Student: A target phenylalanine ringed by the binder's own phenylalanines stands out at this site. The target is a nucleotidyltransferase from Alphaproteobacteria: MSAKLDLSPLKNSLARLREALEFCNSDRAKGDPRFARFLQGGAIQAFEYSYGLSIKFLQRYLQQHEADPGEVDRLSFNDLVRRGYETGLLAAELVVWKQFRHNRNLSSHAYDENKAREVYKGIPAFLTQAELFYAEVEKRQNAEKES

The starting minibinder has 94 residues: SESIAERIVRVARNPKLTNKELFAEAKKIAELYRKSGKNLFDDFEELAAKHPGHPRLMKFLFMIFFIYYGGAPLAELFAFDDDDDDDDDDDDDD

Structure prediction before any mutation:
């Protein structure tokens, strides 16, 4: 019997990322540019963490459910995401996830205001797809318990 | 008499401190800003300008910021070790 993945870290990080976006859109943020700038920086940091967990859990889930876990370890990012889409774990295609990876790479240099703004603008789309991924894994793991 | 800004730099530069210990220091510093009435943004903007590309300092500033403004649950996200490696490997066809 395969051990179920504990997705609590991903669930919690996505909830915190959603909270950060809500703070960024608050009346206080609209009225205080310095507050908003730091809040945006914090949201970008939360995105970095949530992105990493999403990819990590995608890989771990596929490793548990593929005939050859060692093959999954050798998959490139592109092939990992393609496999996630082919199996229905991911709702969006590779081109979307490549943009999320691009934004994750940009976030390491987000002291540039233009780069930070670009990363920030992509967070809502990422959050949507990461939440769909989380829900799909939970749905499958709950169905496995029922079997 | 160490200023609040000087303390921030000293703590952020101490490689022996874990993220959990950084979080504990961030709580103390947020309290110092509340008691002093100093504008934390004045210090934070100056520190960011003086120390460009210092990720540990920026993480610490975000911890203090979120704790100060009542976002302690968000600040806790920064207290865990970041095990996410940068993925610069791009092996798909162009």
């Amino acid at each position: 019997m395969s051990a179920k993945l504990d997705l609590s870290p991903l669930k919690n990080s996505l909830a915190r990322l959603r909270e950060a976006l809500e703070f960024c859109n608050s009346d206080r943020a609209k009225g205080d540019p310095r507050f908003a700038r730091f809040l945006q920086g914090g949201a970008i940091q939360a995105f970095e963490y949530s992105y990493g967990l999403s990819i990590k859990f995608l890989q771990r889930y596929l490793q548990q459910h593929e005939a050859d876990p060692g093959e999954v370890d050798r998959l490139s990012f592109n092939d990992l995401v393609r496999r996630g889409y082919e199996t229905g774990l991911l709702a969006a295609e590779l081109v979307v996830w490549k943009q999320f990876r691009h934004n994750r790479n940009l976030s390491s240099h987000a002291y540039d205001e233009n780069k930070a703004r670009e990363v920030y603008k992509g967070i809502p789309a990422f959050l949507t797809q990461a939440e769909l991924f989380y829900a799909e894994v939970e749905k499958r793991q709950n169905a496995e318990k029922e079997s | 008499s160490e200023s609040i800004a000087e303390r921030i730099v000293r703590v952020a530069r101490n490689p022996k401190l874990t993220n959990k210990e950084l979080f504990a220091e961030a709580k103390k510093i947020a309290e110092l800003y509340r008691k002093s009435g100093k504008n934390l943004f004045d210090d934070f903007e100056e520190l960011a300008a003086k120390h460009p590309g210092h990720p540990r300092l920026m993480k610490f500033l975000f911890m203090i910021f979120f704790i100060y403004y009542g976002g302690a649950p968000l600040a806790e996200l920064f207290a865990f070790d970041d095990d996410d490696d940068d993925d610069d490997d791009d092996d798909d066809d162009d």

Tutor: That residue is the target's Phe38, on a largely helical surface near Phe35 and Leu39. All the structures and binding effects we discuss are computed, not measured.

Student: Binder Phe65 rests against those residues, while Asp92 hydrogen-bonds to target Asn78. Do F65D and D92T reduce predicted affinity?

Tutor: Yes, sharply, and no reliable pose emerges. Putting a charge into a hydrophobic patch is the likelier cause, though the mutations come together.

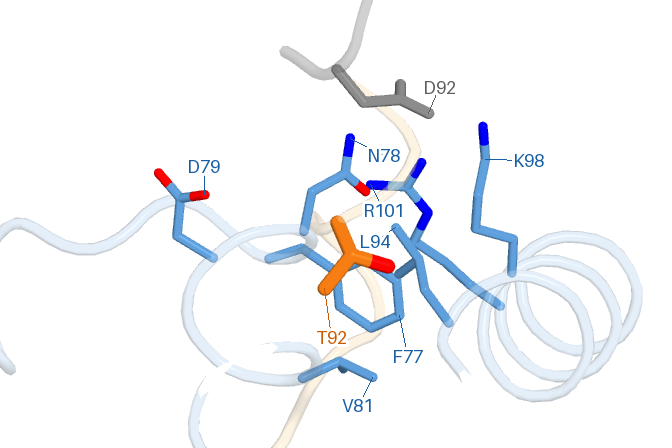
D92T overlaid on the earlier pose near target Asn78 and Arg101, with the old side chain gray, the new one orange and target residues blue. Each close-up shows one of several predicted models, with close polar atoms joined by dashes; a bond that most other predictions lack is treated as absent in the text.

Student: Binder Phe44 touches target Phe38, and Ala48 has no steady partner. Explain what F44V with A48S does in the model.

Tutor: The pair enhances predicted binding and becomes the current lead. Val44 still meets Phe38, Ser48 grazes it, and binder Phe66 gains target Phe23, although the salt bridges from binder Asp42 and Asp83 disappear. Perhaps a smaller side chain lets the helices settle better.

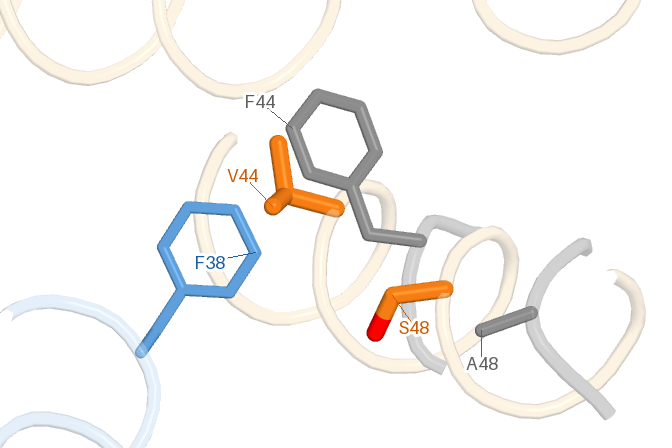
F44V and A48S beside target Phe38.

Student: Binder Pro55 has no steady contact, Lys59 skims target Gln45 and Tyr49, and Tyr69 lies against Phe35. Could P55R, K59R and Y69E weaken the modelled interaction?

Tutor: Unlikely; they should strengthen it, and all are carried forward. Arg55 forms a salt bridge with target Glu48, Glu69 forms one with Arg28 while touching Phe23, and Arg59 only brushes Gln45. Complementary charges around the hydrophobic patch plausibly help.

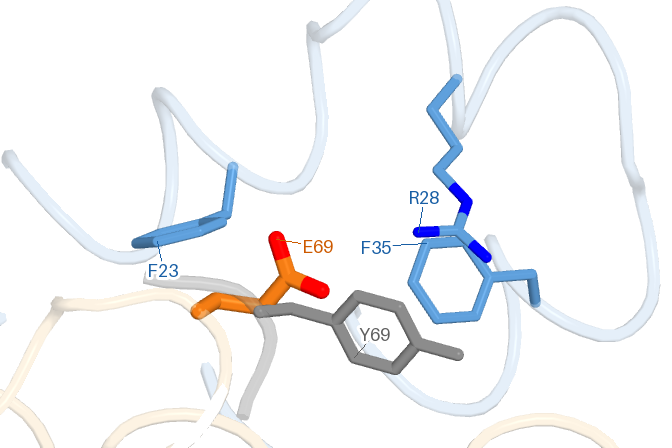
Y69E with target Phe23, Arg28 and Phe35.

Student: Besides Arg59 brushing Gln45, binder Phe80 touches target Tyr49, and Asp94 engages Asn78 and Arg82. With R59G, F80N and D94N, would the modelled binder hold more firmly?

Tutor: No, less firmly, so the current lead stays. Gly59 still skims Gln45 and Asn80 hydrogen-bonds to Tyr49, but Asn94 loses its partners. The missing salt bridge, or glycine loosening a helix, could be responsible.

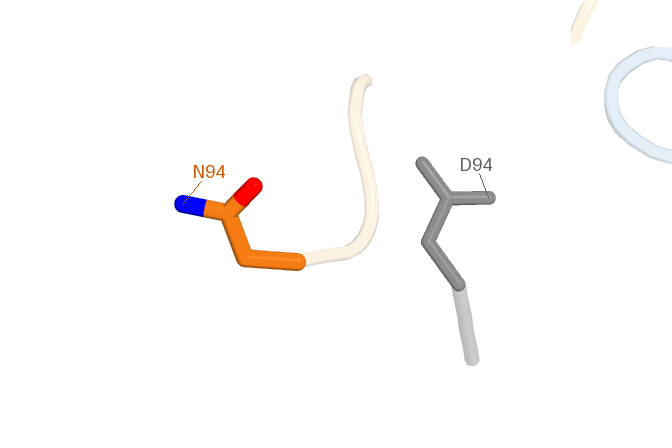
D94N, with the old binder overlaid on the new pose and no target residue close enough to draw.

Student: Binder Glu69 pairs with target Arg28, and Leu77 nestles against Ser13, Ala46 and Tyr49. Does the E69D, L77R variant retain less predicted affinity than the current lead?

Tutor: Yes, far less, with no dependable pose. Aspartate may be too short to reach Arg28, and arginine brings positive charge into a snug spot near target Arg16. Either could do the damage.

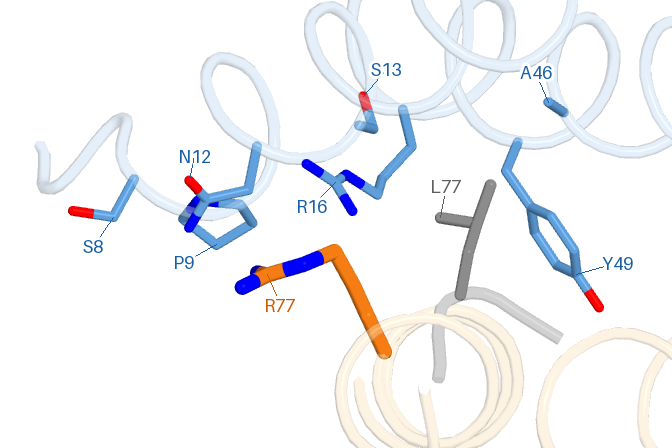
L77R among target Ser13, Arg16, Ala46 and Tyr49.

Student: Binder Phe41 leans on target Arg28 and Phe35. Say whether F41L raises predicted binding.

Tutor: It doesn't; it lowers it. Leu41 keeps only Phe35, and binder Phe66 and Glu69 slip off target Phe23. In this setting, the ring may help seat the neighboring helix.

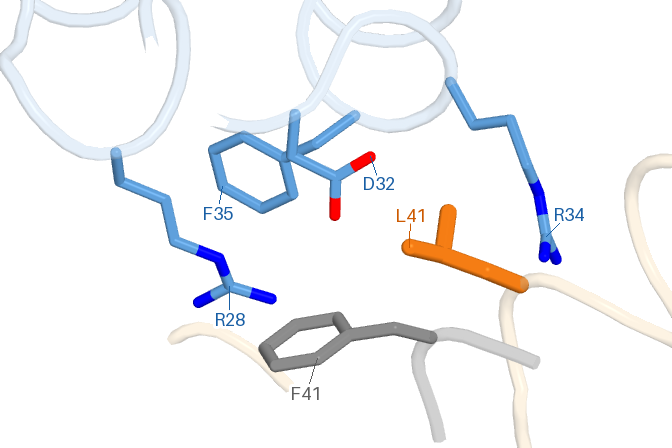
F41L near target Arg28, Asp32, Arg34 and Phe35.

Student: Binder Ala24 makes no lasting contact with the target. Does A24V reduce predicted affinity?

Tutor: No, it leaves it about as is, and the mutation is not kept. Val24 also stays clear of the target. A new salt bridge from binder Asp93 to target Arg101 brings no evident benefit.

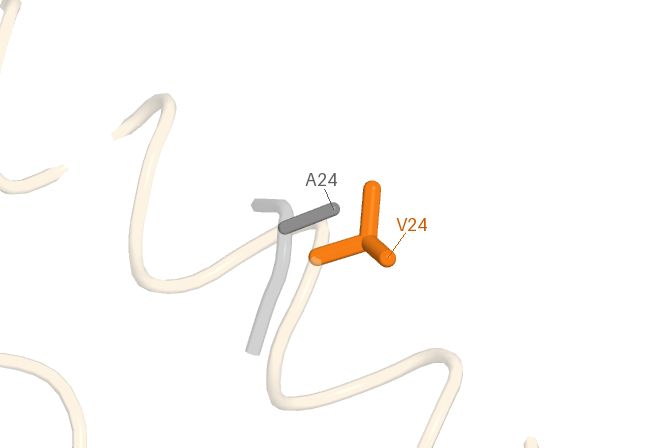
A24V, with no target residue near enough to draw.

Student: Binder Asp81, in a loop, just grazes target Tyr49. What does D81M do to modelled binding?

Tutor: It enhances it, and this variant becomes the current lead. Met81 lies against both Gln45 and Tyr49. A flexible, nonpolar side chain probably covers the tyrosine ring better than a short carboxylate that prefers water.

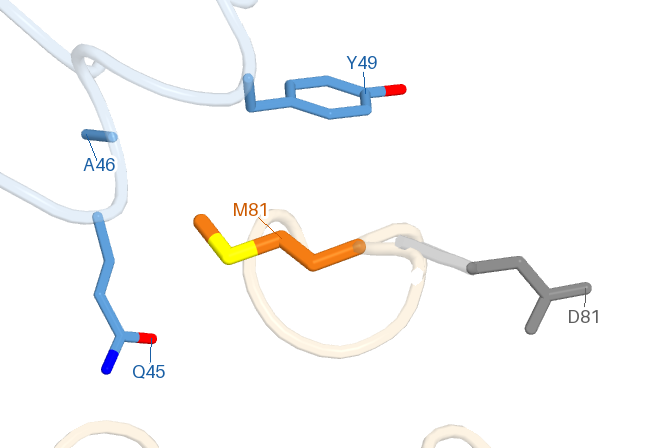
D81M beside target Gln45, Ala46 and Tyr49.

Student: Binder Leu77 now touches target Ser13, Arg16, Ala46 and Tyr49, Phe78 covers Gly42 and Gln45, and Asp92 has no steady partner. Could L77V, F78S and D92K weaken the predicted interaction?

Tutor: Yes, they likely weaken it greatly, and the pose becomes uncertain. Shrinking adjacent hydrophobic residues probably hollows out the interface, though the charge reversal may contribute.

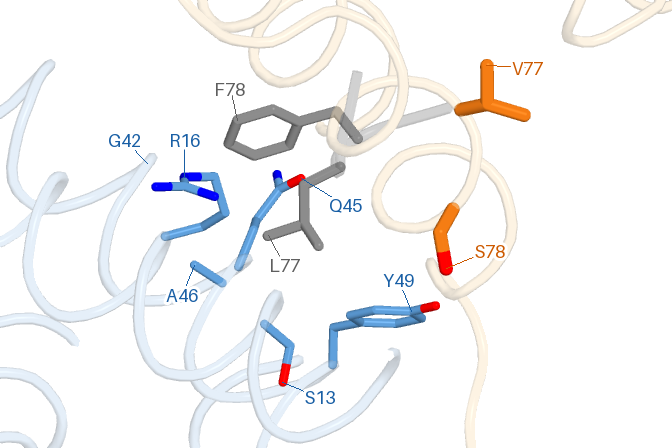
L77V and F78S overlaid on the earlier pose, with target Ser13, Arg16, Gly42, Gln45, Ala46 and Tyr49.

Student: Binder Met58 touches target Phe38, Leu77 fills that same spot, and Asp90 skims Ser76, Phe77 and Arg101. Would M58N, L77A and D90L give a firmer predicted hold?

Tutor: No, a looser one. Asn58 leaves Phe38 and just brushes Gln45, while Ala77 keeps only Arg16. Leu90 meets target Phe77 and makes a backbone hydrogen bond to Arg101, but that apparently cannot repay the lost packing.

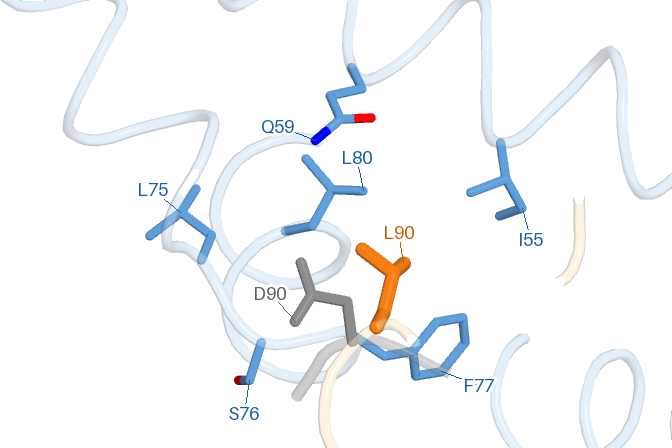
D90L near target Ser76 and Phe77, with the old binder overlaid on the new pose.

Student: Take binder Phe78, over target Gly42 and Gln45, and the loosely placed Asp90. Does the F78M, D90E variant retain less predicted affinity?

Tutor: Yes, much less. Met78 keeps Gly42 but loses Gln45, and Glu90 only skims Arg101 and Asn105. Glycine leaves a flat patch of helix that a ring may cover best. Binder Asp93 also approaches target Asp79, so repulsion could share the blame.

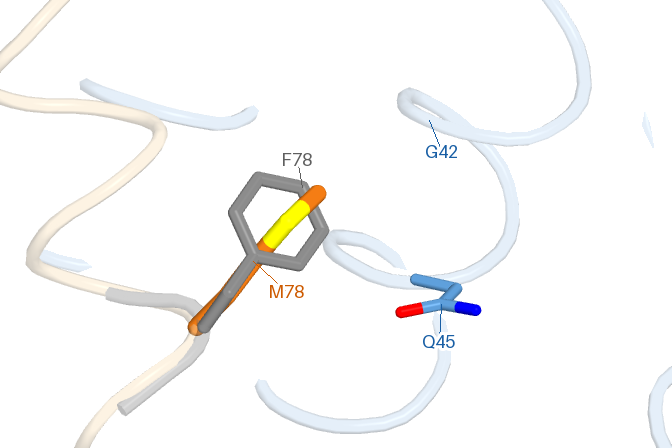
F78M against target Gly42 and Gln45.

Student: Binder Phe62 spans target Phe38, Gly41, Gly42 and Gln45, and Leu77 sits between Arg16 and Tyr49. Say whether F62I with L77W raises predicted binding.

Tutor: It doesn't; it lowers it severely. Ile62 loses Gly41 and Gln45. Trp77 keeps leucine's partners, but binder Pro73 leaves Arg16 and Phe66 leaves Leu39. Branched isoleucine may fit the glycines poorly, and tryptophan may crowd its neighbors.

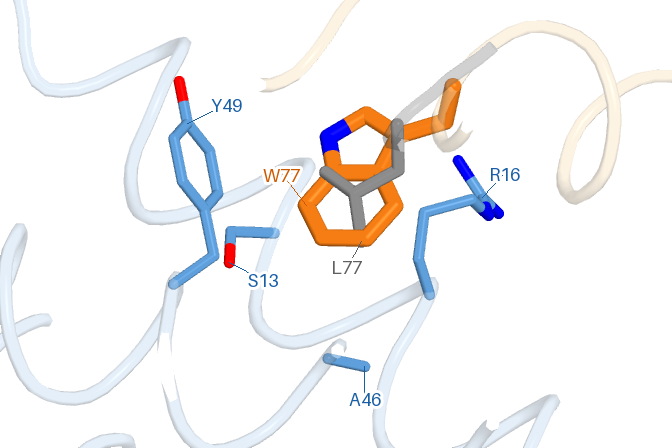
L77W among target Ser13, Arg16, Ala46 and Tyr49.

Student: Binder Phe80 rests on target Tyr49. Does F80N alone reduce predicted affinity?

Tutor: No, it stays about level, and the current lead is unchanged. Asn80 still touches Tyr49, so the ring seems dispensable. That suggests R59G or D94N caused the earlier decline.

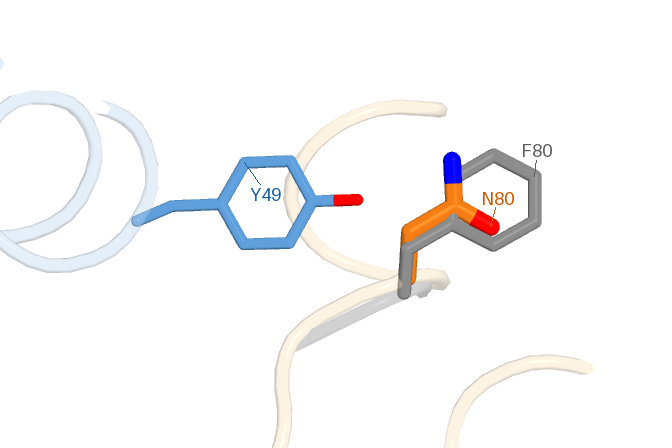
F80N beside target Tyr49.

Student: Binder Phe41 now touches target Asp32 and Phe35. Glu45 sits near Asp32 too, contacting Arg34 and making a backbone hydrogen bond to it. Explain what F41L with E45L does in the model.

Tutor: They enhance predicted binding, and both are kept. Leu41 touches Phe35, while Leu45 lies against Arg34, Phe35 and Phe38. Since F41L alone hurt an earlier lead, E45L probably drives the gain by replacing a repelled charge with hydrophobic packing, though the leucines may work together.

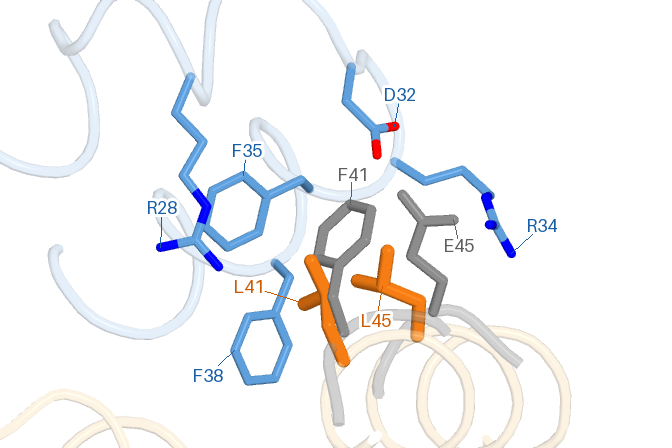
E45L and F41L with target Arg28, Asp32, Arg34, Phe35 and Phe38.

Student: Binder Ala24 and Gly71 have no steady partners, and Phe80 touches target Tyr49. Could A24V, G71A and F80N weaken the modelled interaction?

Tutor: Unlikely; they should strengthen it, and all are retained. Val24 stays away from the target and Asn80 keeps Tyr49. Ala71 reaches target Phe23, as binder Phe65 and Glu69 now do. The other mutations were each neutral on earlier leads, so the alanine's added methyl is the likeliest cause.

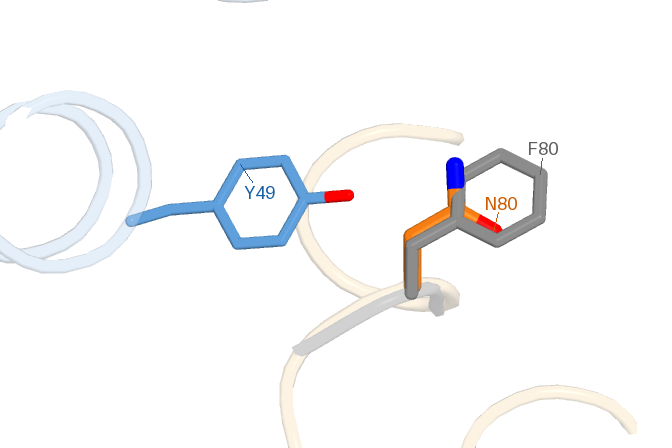
F80N next to target Tyr49.

Student: Which design comes out best overall?

Tutor: That last variant, which has a confidently modelled interface and is predicted to bind far better than the start: SESIAERIVRVARNPKLTNKELFVEAKKIAELYRKSGKNLLDDVLELSAKHPGHRRLMRFLFMIFFIYEGAAPLAELFANMDDDDDDDDDDDDD

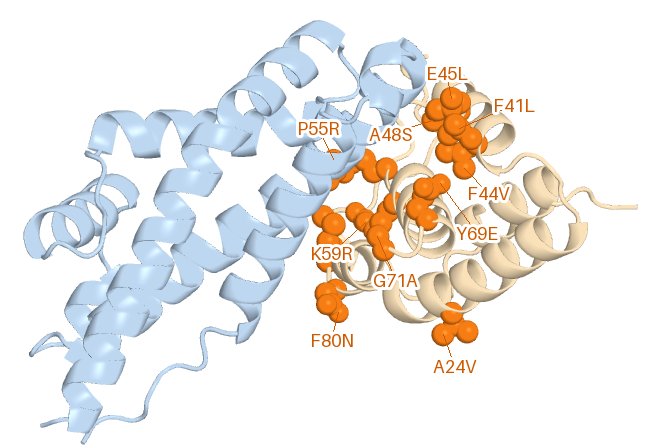
The final complex, with the target pale blue, the binder pale orange and side chains that differ from the start as orange spheres.

Student: So what does this target want from a binder?

Tutor: The predictions favor hydrophobic cover over target Phe23, Phe35, Phe38 and Leu39. Binder Phe65 and Phe66 supply rings, supported by Leu41, Val44, Leu45, Met58, Leu61, Ala71 and Leu74. Flat rings at binder 62 and 78 suit the target's glycine patch, a leucine at 77 fits between Arg16 and Tyr49, and a methionine at 81 covers Gln45 and Tyr49. At the edges, they favor binder Arg55 facing Glu48 and Glu69 facing Arg28.

They disfavor charge at binder 65 or 77, resizing Leu77 and giving up the rings at 62 or 78, although those lessons come from combined mutations. An acid beside target Asp32 also looks best avoided. Binder positions 24 and 80 seem tolerant, and the acidic tail makes no steady contact in the final model.